Editing a nanobody against an ABM domain-containing protein

The chemical problem at this site on an ABM domain-containing protein from Rhodobacterales was to cover a greasy, largely helical surface while accommodating the amides and charges mixed into it. Burying methionine or isoleucine is generally favorable, but stripping water from a polar group costs energy unless the binder supplies a partner. Every structure and outcome below was computed, and no affinity was measured.

Target sequence: MPEIRRTIMNTFKDVQECQMFVMILKQKWSEFDIKLKDKLTVEIATDVADPCKHTAYVTAKSVEDFKLVEEWARKEVLPLRNKFAPKNNTFTCELDARFEFGGG

Starting nanobody: QVQLQESGGGLVQAGGSLRLSCAVSGIPIEQMQPYWYRQAPGKQRELVAIIIDFTNKHYADSAKGRFTISRDNTKNTVYLQMDNLKPEDTAVYYCNAMFRKDKYWGQGTQVTVSS

Structure prediction before any mutation:
């Protein structure tokens, strides 16, 4: 079954607003309690070169789980993003491939 | 003019507590979103705590469970209660507030936690 991956990129007006958004976003995800059928992965990151740029990646193993997460995010995350009104670019994709190298 | 003045810093032993105060003048704090930054020597500034949308409190992972941000609108004052302090909490703590995209900083108060 294809995994669904949503990639969210936000560029904030300044570093403080980016840091505020990321702090609050991390807390909201830590309180996520929707019952899903499969594992969900959420990764939150800041651009190495530009501290005003934040990205998030949401990967679900099914469309059904993704729709539940999307509804939760509409209620909990979208109002927060609208408060800061960053430049936003969002893609939703089916995962075509994954390669893992090295490690243990 | 908007001014933020911190107080309540000092030297404390690990495991101890401090309460930082931030007196705000010029704008009612109920119209602002108050937050605290800290900066340890040789490190970048770290956002520690914020109140957003009047009542929603959020914390850095390093502070969660130990620090509490609050405000008293009648005194126009913001607080940071810091409990179970660790040497890693040693820093200058800055009171901050945001009003209509404008951001204000206090001058900072030193917190030093000895082992």
């Amino acid at each position: 079954m294809p995994e669904i991956r949503r990639t969210i990129m936000n560029t904030f007006k300044d570093v403080q607003e980016c840091q505020m958004f990321v702090m609050i976003l991390k807390q909201k995800w830590s309180e996520f309690d929707i019952k899903l059928k499969d594992k969900l992965t959420v990764e939150i990151a800041t651009d190495v070169a530009d501290p005003c740029k934040h990205t998030a990646y949401v990967t679900a193993k099914s469309v059904e789980d993704f729709k539940l997460v999307e509804e939760w995010a509409r209620k909990e995350v979208l109002p927060l993003r609208n408060k800061f009104a960053p430049k936003n670019n969002t893609f939703t994709c089916e995962l075509d491939a994954r390669f893992e190298f090295g490690g243990g | 003019q908007v001014q933020l003045q911190e107080s309540g810093g000092g030297l404390v032993q690990a495991g101890g507590s401090l309460r930082l105060s931030c007196a705000v003048s010029g704008i009612p704090i109920e119209q602002m979103q108050p937050y605290w930054y800290r900066q340890a020597p040789g490190k970048q500034r770290e956002l520690v705590a914020i109140i957003i949308d009047f009542t929603n409190k959020h914390y850095a992972d390093s502070a969660k469970g130990r620090f509490t941000i609050s405000r008293d609108n009648t005194k126009n004052t913001v607080y940071l209660q810091m409990d179970n302090l660790k040497p890693e909490d040693t820093a200058v703590y800055y009171c901050n507030a945001m009003f209509r995209k404008d951001k204000y900083w206090g001058q900072g108060t030193q917190v030093t936690v000895s082992s």

Numbering runs sequentially along each chain, without an antibody scheme. In the starting model, the binder's Tyr35, Leu47, Ile50, Ile52, His58 and Met98 covered the target's Met20, Met23, Ile24 and Phe84. Around them, binder Asp53, Asp61 and Lys103 formed salt bridges. Each variant was built on the best design so far, called the reference, and all edits were to the binder.

Variant 1. With K101Y+K103R, predicted affinity fell far below the reference. In CDR3, Lys101 had sat near the target's like-charged Lys13, while Lys103 formed salt bridges with target Asp14 and Glu17. Removing a possible repulsion while keeping the bridging charge looked harmless on paper, but no reliable pose emerged, and this pair alone could not show which edit was responsible.

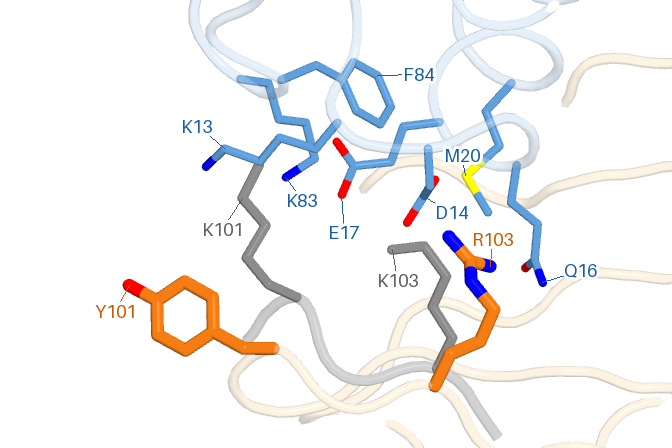
K101Y+K103R laid onto the earlier pose near target Lys13, Asp14 and Glu17, with old side chains gray, new ones orange and target residues blue. In every panel, a dashed line is a polar contact in that particular model; the text follows the consensus of the predictions, so the two can differ.

Variant 2. Modelled binding deteriorated sharply after Y35M. Tyr35 in CDR1 had hydrogen-bonded to target Gln16 and lain against both Gln16 and Met20. The variant could not be placed confidently. Methionine kept the hydrophobicity but lacked the rigid ring and hydroxyl, which probably suited this boundary between polar and greasy surface.

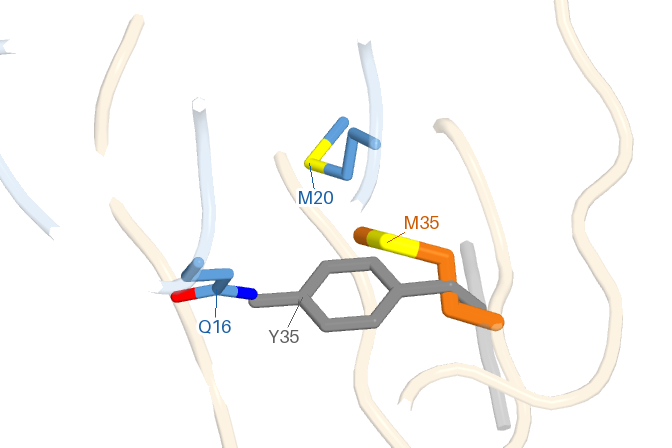
Y35M beside target Gln16 and Met20.

Variant 3. The binder bearing K103S was predicted to underperform the reference by a wide margin. No trustworthy complex was obtained. Serine had neither the charge to pair with target Asp14 and Glu17 nor the length to lie along Gln16 and Glu17, suggesting that Lys103 anchored this end of the interface.

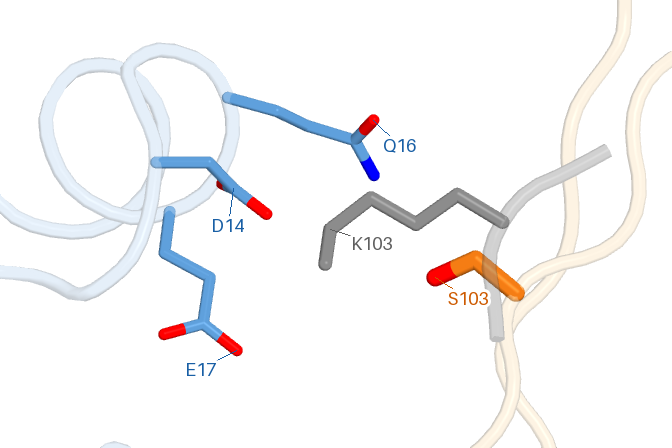
K103S with target Asp14, Gln16 and Glu17.

Variant 4. K101Y alone left the binder far behind the reference in computed binding. The pose was again uncertain, so this edit could have accounted for variant 1 without any harm from Arg103. The proximity of binder Lys101 to target Lys13 had given no warning of such a loss.

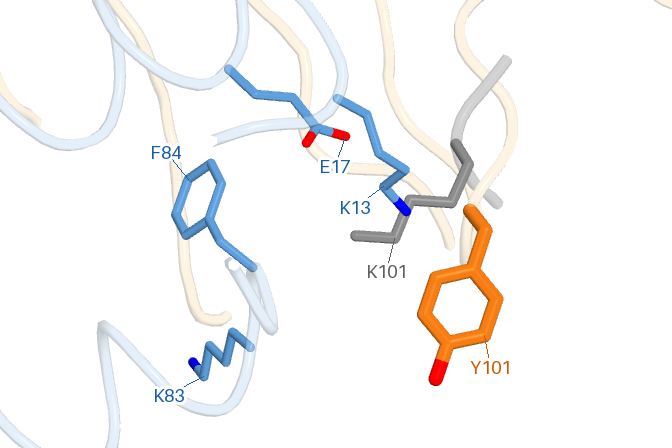
K101Y amid target Lys13, Glu17, Lys83 and Phe84.

Variant 5. After H58F, predicted affinity was much higher. His58 in CDR2 had touched target Met23, Ile24 and Gln27 and hydrogen-bonded to Gln27. Phe58 gave up that bond but kept the packing and extended it to target Lys28 and Leu80. A larger, nonpolar ring apparently suited this patch well enough to outweigh the lost bond and some lost packing by binder Tyr35 and Tyr37. This became the reference.

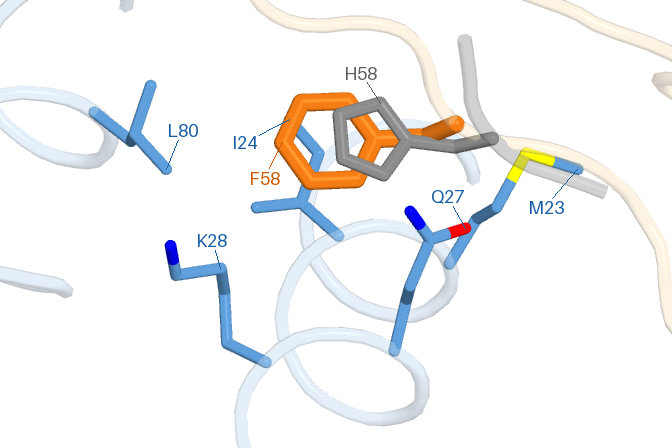
H58F among target Met23, Ile24, Gln27, Lys28 and Leu80.

Variant 6. Expected affinity was roughly maintained with K57T. This CDR2 position hydrogen-bonded to target Gln27 through its backbone both before and after the edit, which probably explained why the side chain mattered little. The reference kept Lys57.

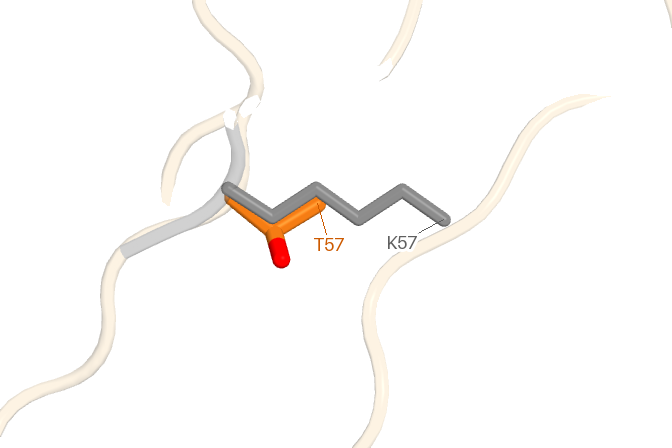
K57T, with no target residue close enough to be drawn.

Variant 7. Predicted binding worsened with K101F. In the current reference, Lys101 made a backbone hydrogen bond to target Lys13 and also bonded to the backbone of target Phe84. Phe101 lost both and only grazed Lys13, Phe84 and Ala85. Together with the tyrosine result, this suggested that a flexible polar side chain fitted here better than a ring.

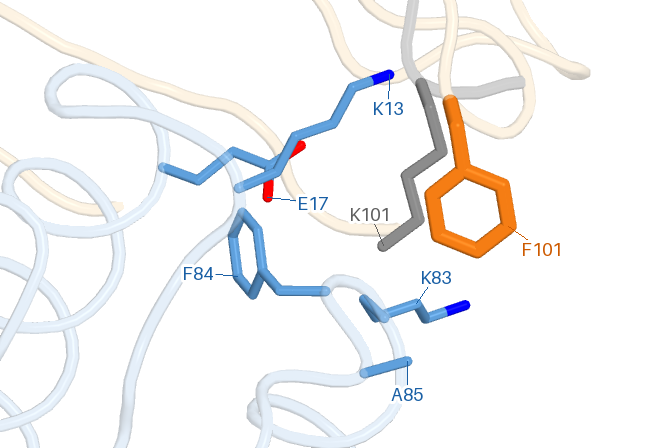
K101F near target Lys13, Phe84 and Ala85.

Variant 8. Q33R+F58Y fell well short of the reference in the prediction. Position 33 in CDR1 stayed marginal, with Gln brushing target Lys83 and Arg brushing Lys83 and Phe84. Tyr58 held target Ile24 and Gln27 but let go of Met23, Lys28 and Leu80. Binder Tyr59 and Lys101 each lost a hydrogen bond, although Ile50 and Met98 gained packing. The added hydroxyl may have been awkward on a greasy patch, but an arginine near the target's lysine could also have hurt.

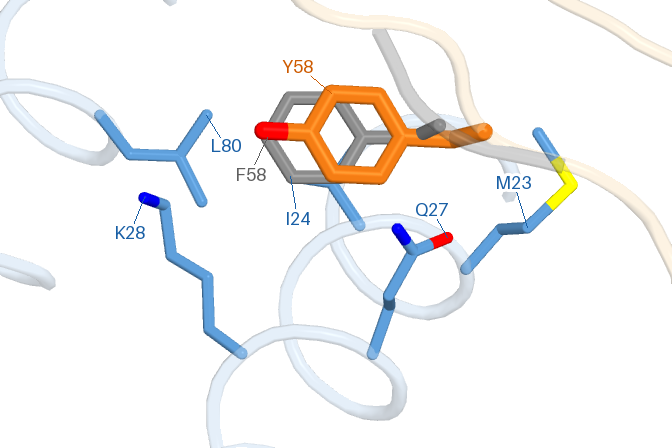
F58Y with target Met23, Ile24, Gln27, Lys28 and Leu80.

Variant 9. The binder with D53P+D102N was computed to bind far more weakly than the reference. Proline removed the salt bridge from CDR2 Asp53 to target Lys83, while position 102 in CDR3 had no consistent contact either way. Nearby, binder Ile52, Phe58 and Tyr59 lost interactions while Ile50 gained, hinting that proline had disturbed the loop. The two edits were not separated.

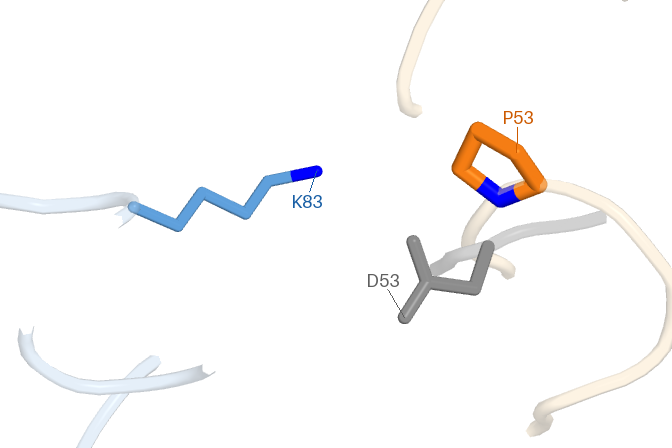
D53P beside target Lys83, with the old binder laid onto the new pose.

Variant 10. After Y59W, modelled affinity was lower. CDR2 Trp59 kept the backbone hydrogen bond to target Gln27 and added packing against it, and binder Trp105 picked up target Gln16. However, binder Lys101 lost its bond to the target's Phe84 backbone. The bulkier ring may have shifted the binder, though the local contacts did not explain the decline.

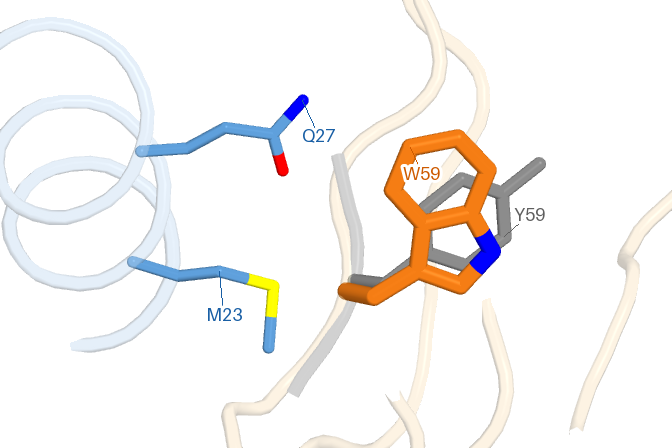
Y59W near target Met23 and Gln27.

Variant 11. Predicted affinity dropped steeply with I52F+F58Y. Ile52 in CDR2 had rested on target Ile24, Lys83 and Phe84, close to the patch under binder Phe58. Enlarging both side chains may have crowded this region, but without a dependable pose that remained a guess.

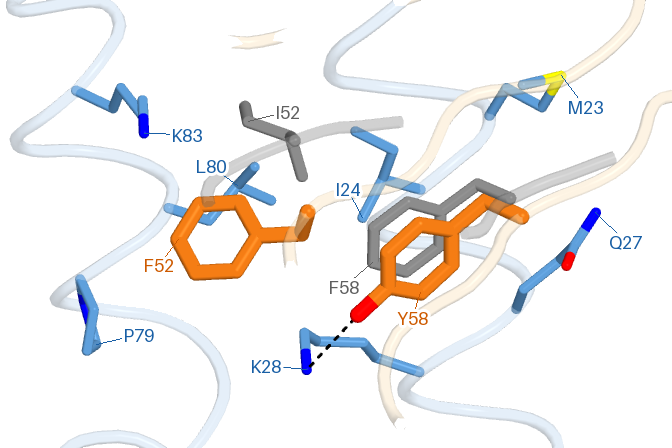
I52F+F58Y with target Ile24, Gln27, Leu80 and Lys83.

Variant 12. Computed binding improved after I52L+F54D. Leu52 packed only on target Lys83, giving up Ile24 and Phe84, and position 54 in CDR2 made no lasting contact as either residue. Binder Ile50 gained target Ile24 and binder Met98 gained target Glu17, while the Asp53 salt bridge disappeared. These contacts offered no clear explanation, although extra negative charge may have complemented the target's lysines. Both edits were carried forward.

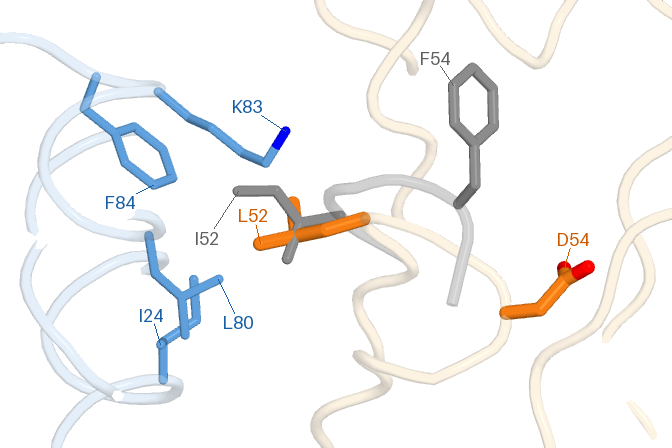
I52L+F54D with target Ile24, Leu80, Lys83 and Phe84.

Variant 13. The binder bearing I50W+F58G was expected to do much worse than the reference. Ile50 in CDR2 had covered target Met20, Met23 and Ile24 at the center of the site. Tryptophan may have been too large there, while glycine removed the ring that reached target Leu80. No convincing pose remained to distinguish these possibilities.

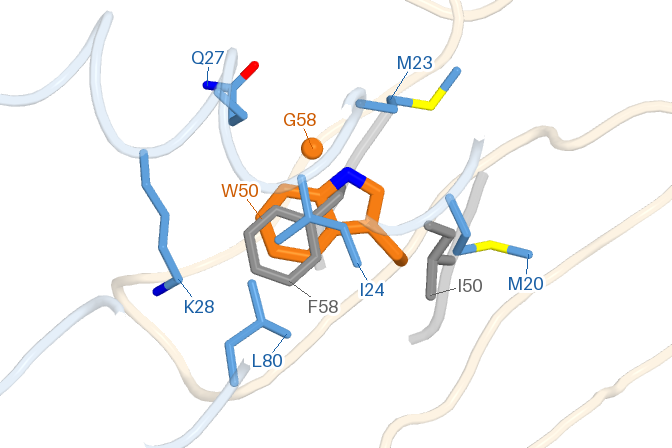
I50W+F58G with target Met20, Met23, Ile24 and Leu80.

Variant 14. With Y35R+F58I, the binder trailed the reference badly in predicted binding. Its placement was unresolved. Arginine put a charge where Tyr35 had bonded to target Gln16 and covered Met20, and isoleucine lacked the reach and flat face of Phe58. Either change could plausibly have spoiled the fit.

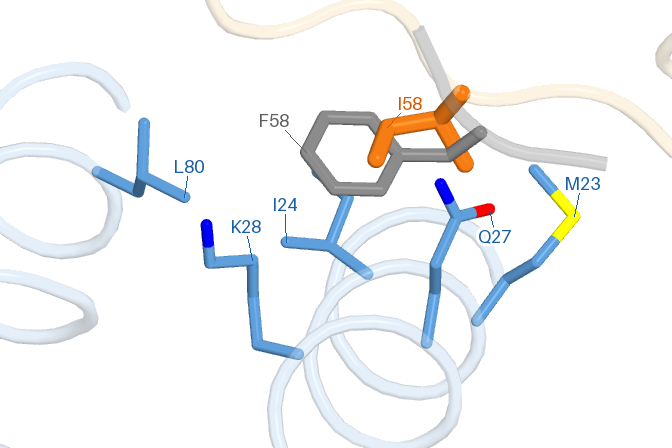
F58I among target Met23, Ile24, Gln27, Lys28 and Leu80.

Variant 15. After F58Y+Y59N, expected affinity was lower. Tyr58 retained target Met23, Ile24 and Gln27 but again missed Lys28 and Leu80. Asn59 lost the backbone bond to target Gln27, and binder Leu52 came off target Lys83. Every variant containing Tyr58 had now been predicted to lose ground, which cast suspicion on the hydroxyl, although it always came with another edit.

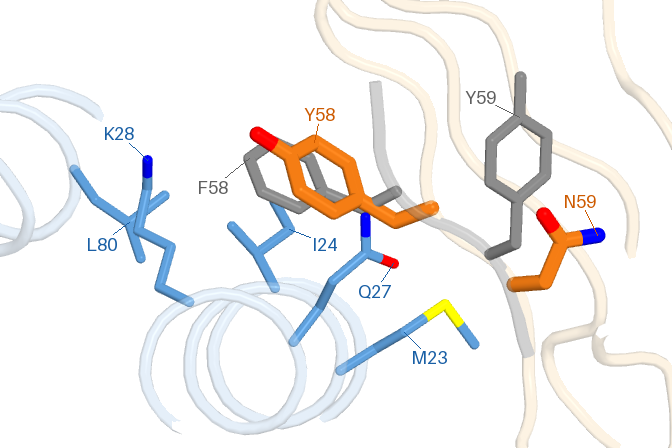
F58Y+Y59N near target Met23, Gln27, Lys28 and Leu80.

Variant 16. Modelled affinity increased with I50L+K57R. Leu50 covered the same target Met20, Met23 and Ile24, and Arg57 kept the backbone bond to target Gln27. The differences lay elsewhere: binder Tyr37 packed on target Gln19, binder Leu52 reached target Phe84, and the Asp53 salt bridge returned, while binder Phe58 and Met98 shed some packing. Leucine's different branching may have reseated the interface, but neither edit was tested alone. This became the reference.

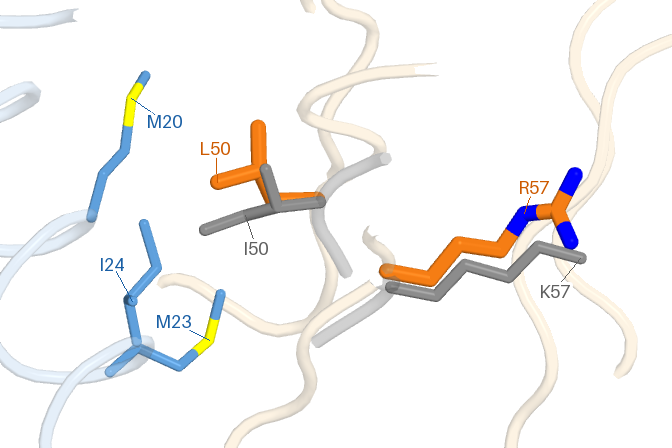
I50L+K57R with target Met20, Met23 and Ile24.

Variant 17. Predicted binding deteriorated severely after Y35S+L52S. Ser35 had no stable contact where tyrosine had engaged target Gln16 and Met20. Ser52 merely skimmed target Lys83, whereas leucine in this reference covered Leu80, Lys83 and Phe84. Binder Tyr37 also left target Gln19, and binder Phe58 traded target Leu80 for Met23. The serines were probably too short and polar to cover these surfaces.

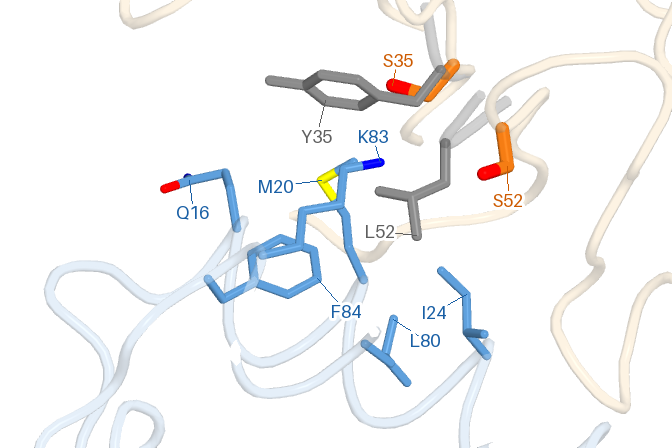
Y35S+L52S with target Gln16, Met20, Leu80, Lys83 and Phe84.

Variant 18. The binder bearing F58S+K103Y was computed to underperform the reference heavily. No credible pose was found. Serine removed the ring from target Ile24, Gln27, Lys28 and Leu80, and tyrosine removed the charge paired with target Asp14 and Glu17. Relieving Lys103's like-charge approach to target Lys13 evidently did not compensate.

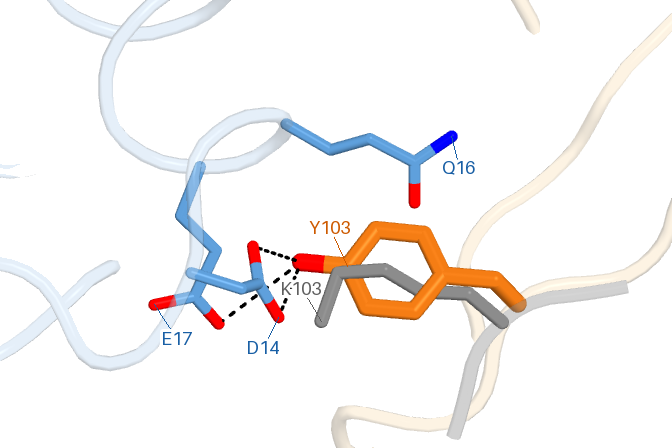
K103Y beside target Asp14, Gln16 and Glu17.

Variant 19. F58L+K103N put the binder far below the reference in predicted affinity. The complex could not be modelled with confidence. Leucine preserved hydrophobicity at 58 and asparagine preserved polarity at 103, but the ring and the charge were gone. Given K103S, losing the lysine could have been enough, so leucine's own effect stayed unknown.

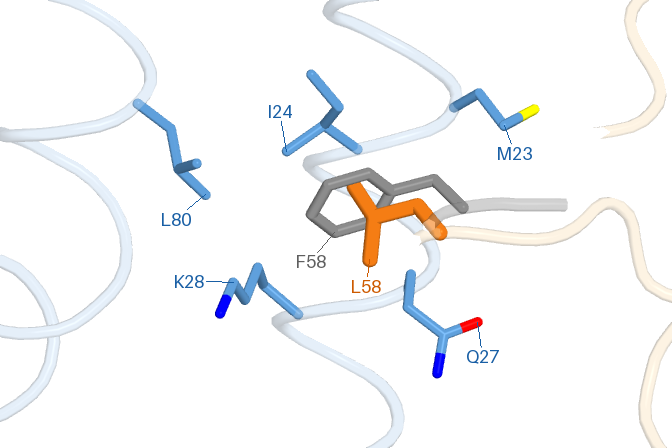
F58L among target Met23, Ile24, Gln27, Lys28 and Leu80.

The best design overall was variant 16, carrying I50L+I52L+F54D+K57R+H58F. It had a confidently modelled interface and was predicted to bind far better than the starting nanobody.

Final sequence: QVQLQESGGGLVQAGGSLRLSCAVSGIPIEQMQPYWYRQAPGKQRELVALILDDTNRFYADSAKGRFTISRDNTKNTVYLQMDNLKPEDTAVYYCNAMFRKDKYWGQGTQVTVSS

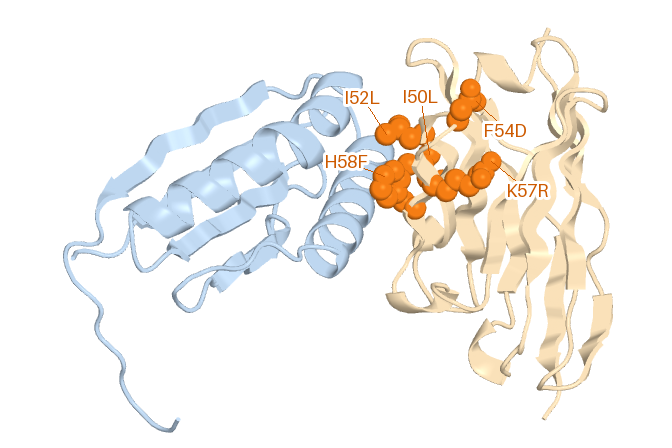
The final complex, with the target pale blue, the binder pale orange and side chains that differ from the start as orange spheres.

The predictions favored a hydrophobic center with closely fitted side chains. The clearest gain was binder Phe58 against target Ile24, Gln27, Lys28 and Leu80. Beside it, medium-sized aliphatic residues suited positions 50 and 52, with Leu50 joining framework Leu47 over target Met20 and Met23, and Leu52 covering target Leu80, Lys83 and Phe84. Both leucines arrived with partner edits, so their individual advantage over isoleucine was unproven.

Around that center, the predictions favored keeping binder Tyr35 for target Gln16 and Met20, a long positive side chain at 103 for target Asp14 and Glu17, and Lys101 for its hydrogen bonds. Binder Tyr37, Asp61 and Trp105 met target Gln19, Lys26 and Gln16, respectively, but were never varied. Binder Asp53 paired with target Lys83, though one improved design did without that bridge. Positions 57 and 59 held target Gln27 through the backbone, with 57 tolerating other side chains and 59 doing best as tyrosine.

Single edits argued against rings at 101, methionine at 35, serine at 103 and tryptophan at 59. Paired edits gave less certain warnings against replacing Phe58, even with tyrosine, against aromatic bulk at 50 or 52, and against serine at 52 or proline at 53.